Student: The target is a Chloroflexota protein containing a restriction system Mrr-like N-terminal domain: MVSSDFNREDIEIAVLRAVIELGEKADIKEIYQRISSHLPKLSQQEVDKVVRWGKESLVQKDELRFNPLGSYDITDSGKLRVKQSSQT

The starting nanobody, numbered sequentially, is: QVQLQESGGGLVQAGDSLRLSCTTSGSTSGILSVGWFRQAPGEEREFGASITRNGRIDYADSVKGRFTISRDNAKNTVYLQMNSLKAEDTAVYYCAAHVEDYSGVPRIKRYWGQGTQVTVSS

Here is the predicted structure of the unmutated complex.
């Protein structure tokens, strides 16, 4: 259960960083595996929640987009958000 | 499982219009997008147009301005309006759906319809 250890912004940034590390284009399995490797203490259920909730939130914010070939692209706004989070 | 049924193909002359339909059925709640791909003889299947669950639309450059994708959620149907058809639009048109599968490690599955032939004579 990912309750008190992760807030909404941390989840979103983790997913955005994963997609950037994967070349700014990644399928959901690649995102899942990257999050699992970065957060090895999380259970499979917790990683699944991070990935599912995070990418849905980011799509609603236009920071990720589902492309017609079946993967997720990071948008310019998503990249800017990650850059700004690193500057603080 | 998701099932896709295309209809609306046929033989037309250059400059004509056709409207293709793709009806989805089965486990449709997980559908992320529905779109159209096409395959000319001896060619690879290529992307044509798609619409996502949240309504974002994408077109291949070769069809922009001539094709319009739309959706009727009440009928579980996605339409491709094809105007100003050219001989090079001759192909089998396939409906495709992308579906998230969480029964194990998350993955995206793509389902195909059987295809509908569009033939544009010059």
């Amino acid at each position: 259960m990912v309750s008190s250890d992760f807030n909404r912004e941390d989840i979103e940034i983790a997913v955005l960083r994963a997609v950037i590390e994967l070349g700014e284009k990644a399928d959901i399995k690649e995102i899942y595996q990257r999050i699992s490797s970065h957060l090895p203490k999380l259970s499979q259920q917790e990683v699944d929640k991070v990935v599912r909730w995070g990418k849905e939130s980011l799509v609603q914010k236009d920071e990720l987009r589902f492309n017609p070939l079946g993967s997720y692209d990071i948008t310019d706004s998503g990249k800017l958000r990650v850059k700004q989070s690193s500057q603080t | 499982q998701v099932q896709l049924q295309e209809s609306g193909g046929g033989l037309v002359q250059a400059g004509d219009s056709l409207r293709l339909s793709c009806t989805t059925s089965g486990s449709t709640s997980g559908i992320l997008s529905v779109g159209w791909f096409r395959q000319a003889p001896g060619e690879e299947r290529e992307f044509g147009a798609s619409i996502t669950r949240n309504g974002r639309i994408d077109y291949a450059d070769s069809v922009k301005g001539r094709f319009t994708i739309s959706r009727d959620n009440a009928k579980n149907t996605v339409y491709l309006q094809m105007n100003s058809l050219k001989a090079e639009d001759t192909a089998v048109y396939y409906c495709a759906a992308h579906v998230e599968d969480y029964s194990g490690v998350p993955r995206i599955k793509r389902y195909w319809g059987q295809g509908t032939q569009v033939t544009v004579s010059s």

Tutor: All structures and changes in binding here are predictions, not measurements.

Student: What comes of the first trial, T52R in CDR2 with I108V in CDR3?

Tutor: It ranks far lower, so the start remains the template. Val108 keeps the packing against target Phe66 but not Ile28, the new arginine only grazes the target, and binder Arg56 loses its hydrogen bond to the Phe66 backbone. Either substitution could be responsible.

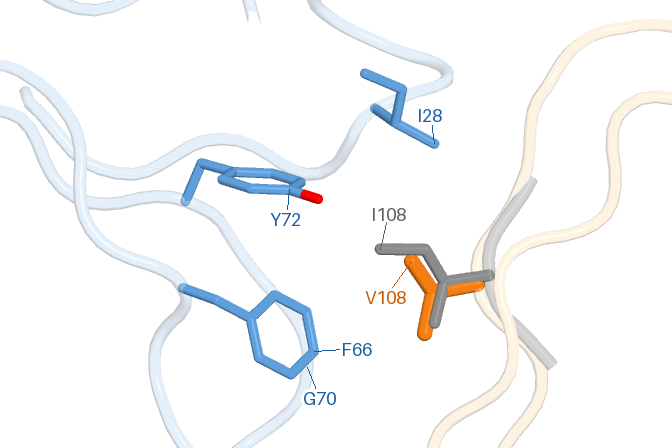
I108V, old side chain gray and new orange, with target Ile28 and Phe66 in blue. The close-ups each come from a single predicted structure, whose polar contacts are dashed; the discussion ignores those that don't recur across predictions.

Student: And R56S in CDR2 with H98G in CDR3?

Tutor: That is a much poorer predicted binder. In the template, Arg56 contacts target Arg65 and Phe66, while His98 lies against Phe66 and Gly70. Shrinking both probably removes support, but the variant cannot be placed reliably, so its contacts are unknown.

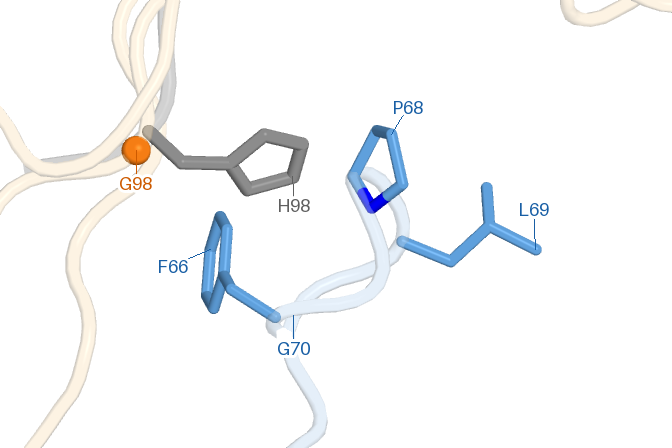
H98G beside target Phe66 and Gly70.

Student: What about S33N in CDR1 with I108L?

Tutor: It ranks higher and becomes the template. Asn33 rests on target Phe66 as serine did, and Leu108 keeps Phe66 while trading Ile28 for Gly70. Binder Glu100 gains packing against target Ile28 and Tyr72, perhaps offsetting the loss of binder Arg56's hydrogen bond.

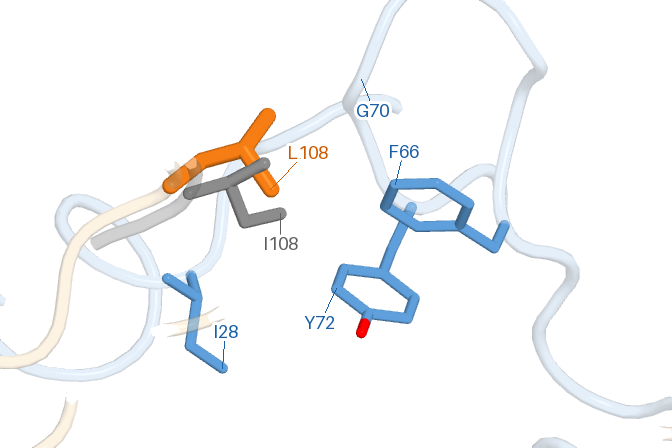
I108L among target Ile28, Phe66 and Gly70.

Student: What happens with T52L plus R110S in CDR3?

Tutor: The pair is expected to hurt. Leu52 settles against target Phe66, and binder Ser50 meets target Pro68, but Ser110 loses the arginine's hydrogen bond to the backbone of target Leu69. That bond may be worth more than the added packing.

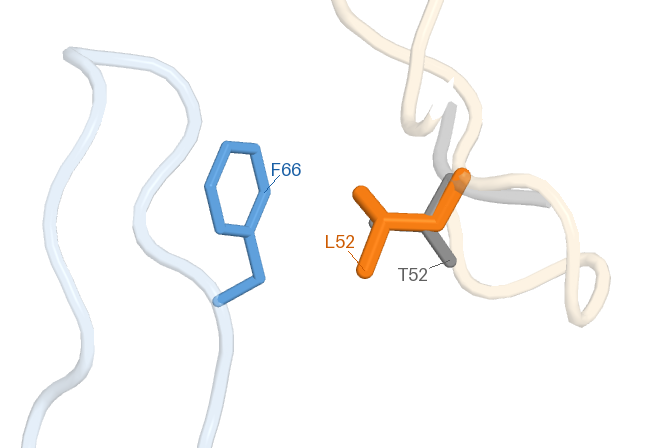
T52L next to target Phe66.

Student: How do R107N and L108V fare in CDR3?

Tutor: Together they are expected to enhance affinity, and both carry forward. Asn107, like the arginine, only brushes target Ile28, while Val108 keeps Phe66 and releases Gly70. Binder His98 and Tyr102 now reach target Leu69 and Ile28 respectively, though binder Glu100 leaves Ile28 and Tyr72. Valine is acceptable here, which casts suspicion on T52R earlier.

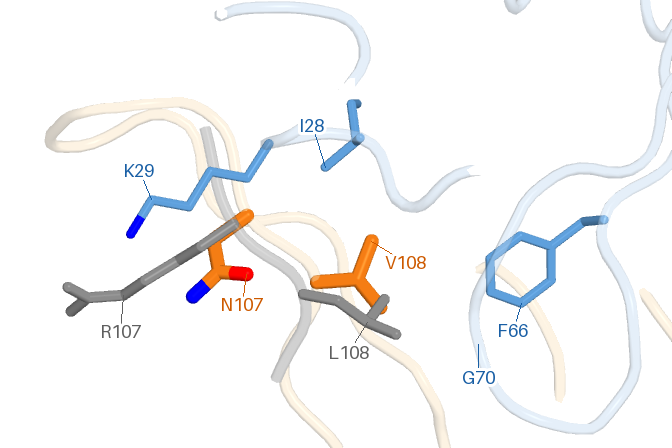
R107N and L108V with target Ile28, Lys29, Phe66 and Gly70.

Student: And T52V alone?

Tutor: It ranks lower. Valine skims target Phe66 just as threonine does, and binder Tyr102 even gains a hydrogen bond to target Lys55, so the contacts don't explain the drop. The two side chains are similar in size, suggesting that threonine's hydroxyl matters, perhaps to the loop's shape.

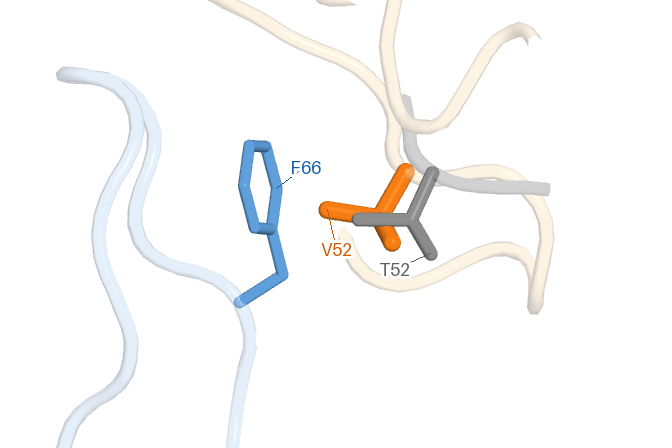
T52V near target Phe66.

Student: What does V105P do in CDR3?

Tutor: It gives a better predicted binder, the new template. Proline stays against target Tyr32 and lets go of Lys29, and binder Tyr102 leaves Ile28. Meanwhile, target Arg52 gains a salt bridge with binder Glu100 and hydrogen bonds to the backbones of binder Asp101 and Gly104. Proline restricts the backbone and may hold the loop in a shape that suits this arginine.

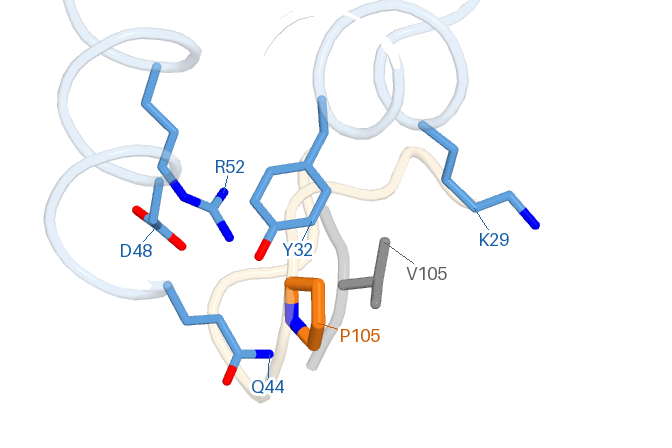
V105P with target Lys29, Tyr32 and Arg52.

Student: Then how about P105Y with N107E?

Tutor: They are expected to reduce affinity. Tyr105 still lies on target Tyr32, and Glu107 hardly reaches the target, but all three new polar links to target Arg52 vanish. That fits a shaping role for proline, although the glutamate may contribute.

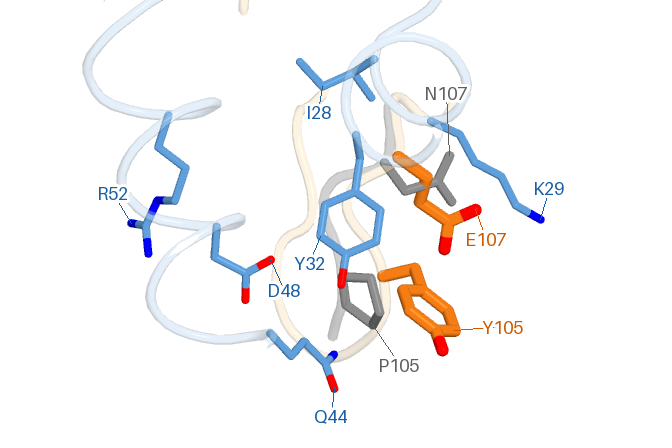
P105Y and N107E with target Ile28, Tyr32 and Arg52.

Student: Where does L32N in CDR1 with G104K in CDR3 land?

Tutor: Far lower in rank. Binder Asn32 keeps contact with target Phe66 and hydrogen-bonds to Tyr72, while Lys104 bonds to target Gln44. However, the same three links to target Arg52 disappear. New hydrogen bonds apparently cannot compensate for that, or for putting a polar group against an aromatic ring.

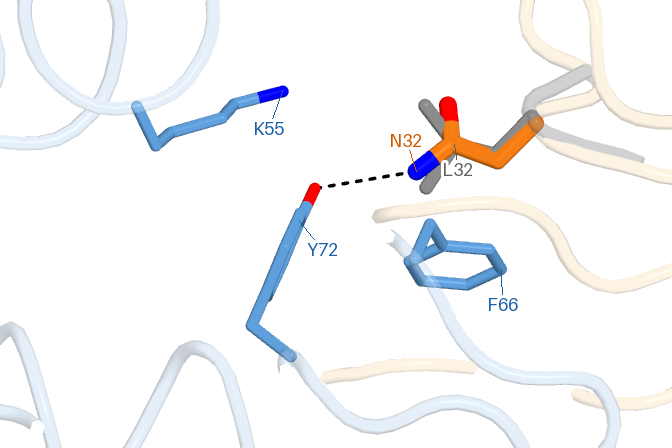
L32N beside target Lys55, Phe66 and Tyr72.

Student: And L32D with R110M?

Tutor: This pair is expected to hurt badly. No dependable bound arrangement emerges, so any explanation is tentative. Aspartate puts a charge where leucine covered target Phe66, and methionine's side chain cannot donate arginine's hydrogen bond to target Leu69.

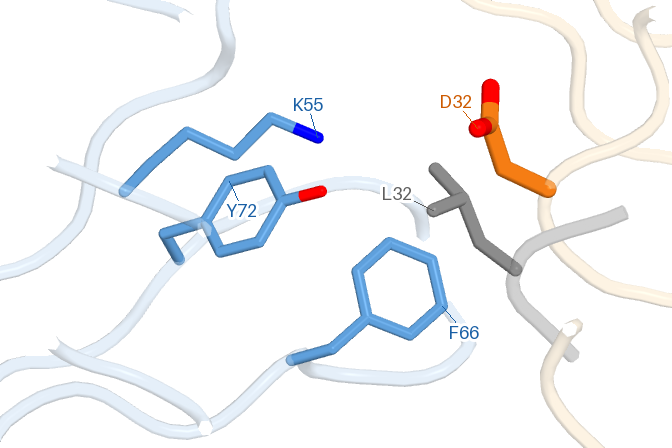
L32D with target Lys55, Phe66 and Tyr72.

Student: What of L32S with N107Y?

Tutor: It is a far poorer predicted binder. Ser32 still touches target Phe66 but offers less nonpolar surface, and Tyr107 remains peripheral. Binder Glu100 picks up target Tyr72, while the polar network around target Arg52 is lost. Leucine looks valuable, though each replacement has come with a second substitution.

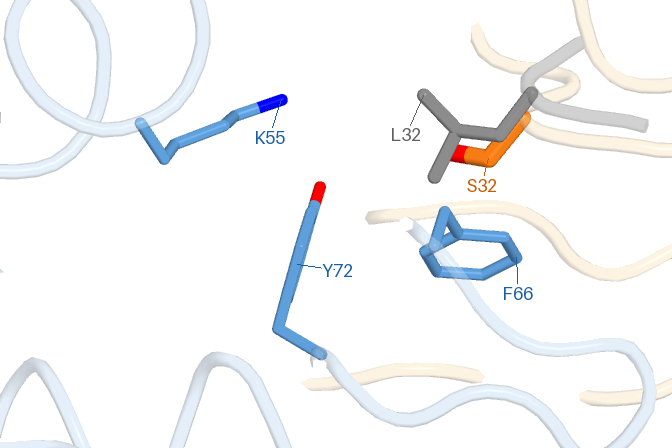
L32S near target Phe66 and Tyr72.

Student: How does G104L do by itself?

Tutor: It ranks about level, so the template stays. Leucine spreads over target Tyr32, Gln44, Gln45 and Asp48, and binder Ser103 supplies a backbone bond to target Arg52 in place of glycine's. Binder Tyr102 and Pro106 give up some packing, so gains and losses may cancel.

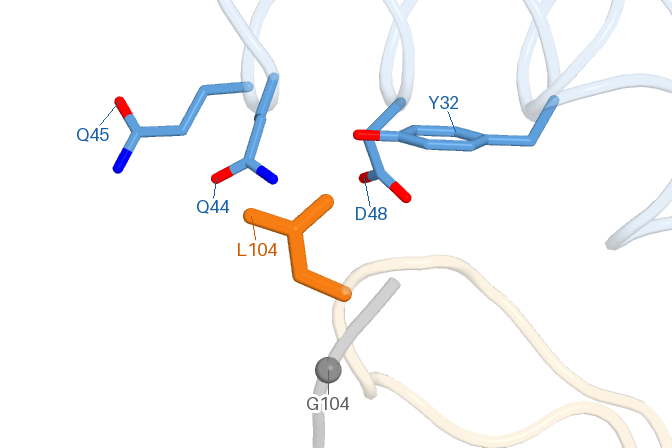
G104L among target Tyr32, Gln44, Gln45 and Asp48.

Student: What about N33H with Y102D in CDR3?

Tutor: Expected affinity falls sharply. His33 adds target Pro68 to its Phe66 contact, but binder Phe37 and His98 both come off target Leu69. Asp102 scarcely meets target Arg52, despite their opposite charges, whereas tyrosine lay against it. Either loss of packing could matter.

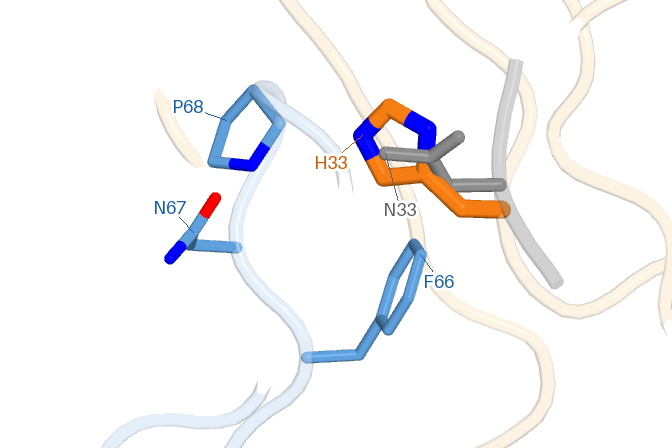
N33H beside target Phe66, Asn67 and Pro68.

Student: And E100D with Y102F?

Tutor: Predicted binding is essentially unchanged, and neither is kept. Phe102 lies against target Arg52 as tyrosine does, suggesting that the hydroxyl is dispensable. The shorter Asp100 retains the salt bridge to target Lys55, loses the one to Arg52 and sits near the like-charged target Glu56.

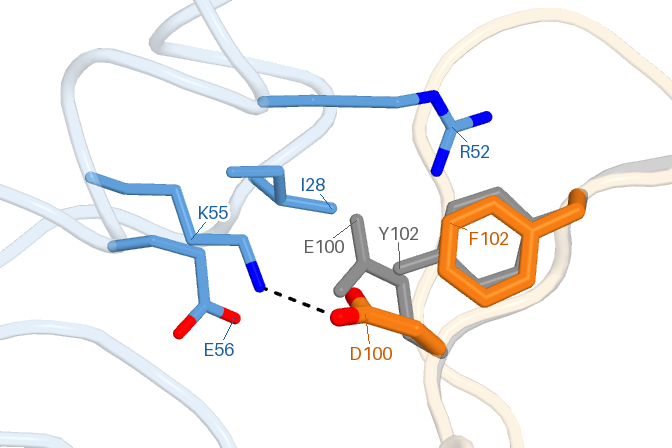
E100D and Y102F with target Arg52, Lys55 and Glu56.

Student: What is the effect of H98R?

Tutor: It ranks much lower. Arginine keeps histidine's packing partners and adds hydrogen bonds to the backbones of target Pro68 and Leu69. Yet binder Phe37 and Arg110 lose their hold on Leu69, and binder Val108 leaves Phe66. The longer, charged side chain probably displaces its neighbours.

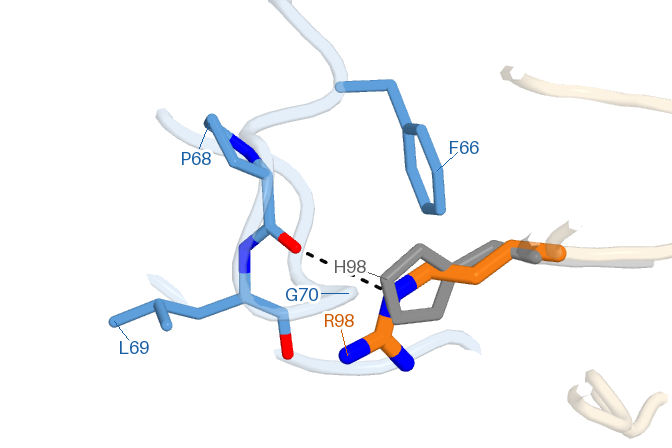
H98R among target Phe66, Pro68, Leu69 and Gly70.

Student: How do Y102W and N107Y compare with the template?

Tutor: They rank about the same and are not carried forward. Trp102 covers target Ile28, Asp48, Val51 and Arg52, while Tyr107 only grazes Ile28. Binder Asp101 and Gly104 lose their backbone bonds to Arg52, which may offset the broader packing.

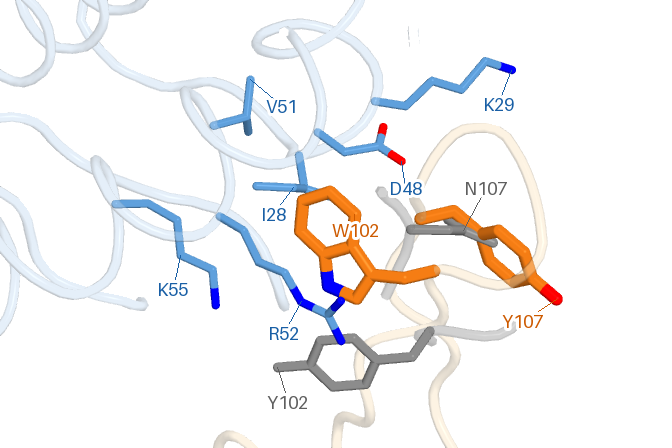
Y102W and N107Y with target Ile28, Asp48, Val51 and Arg52.

Student: Which design is best overall?

Tutor: The one carrying S33N, V105P, R107N and I108V, a far better predicted binder than the start: QVQLQESGGGLVQAGDSLRLSCTTSGSTSGILNVGWFRQAPGEEREFGASITRNGRIDYADSVKGRFTISRDNAKNTVYLQMNSLKAEDTAVYYCAAHVEDYSGPPNVKRYWGQGTQVTVSS

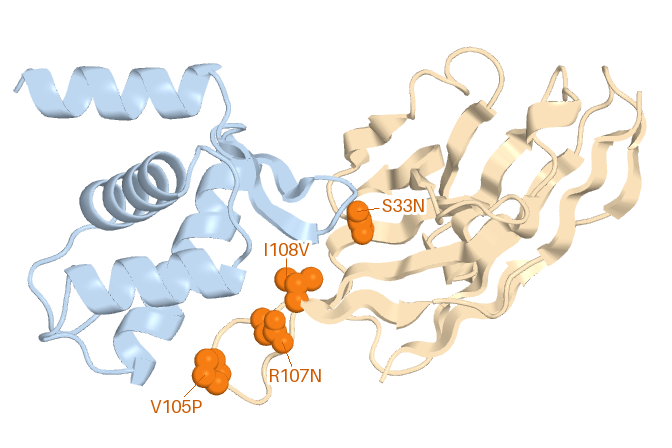
The final complex, target pale blue and binder pale orange, with side chains that differ from the start as orange spheres.

Student: So what does this target want from a binder?

Tutor: The predictions favor covering two areas. The first is the target's strand and loop from Phe66 to Gly70. Binder Leu32, Asn33, His98 and Val108 surround Phe66, framework Phe37 and Phe47 meet Leu69 and Pro68, and binder Arg110 bonds to the Leu69 backbone. This suggests nonpolar side chains at binder positions 32 and 108, compact ones at 33 and 98, and a long hydrogen-bond donor at 110.

The second is the helical surface around target Arg52. There the predictions favor an acid at binder position 100 for target Lys55, an aromatic ring at 102 against Arg52, and proline at 105 on target Tyr32, with binder Pro106 packed alongside and the loop's backbone accepting bonds from Arg52. Binder positions 104 and 107 seem more tolerant.

The predictions argue against arginine at 98, against replacing binder Thr52 and, less directly, against polar residues at binder position 32. Extra contacts tend to bring no predicted gain when they displace existing ones.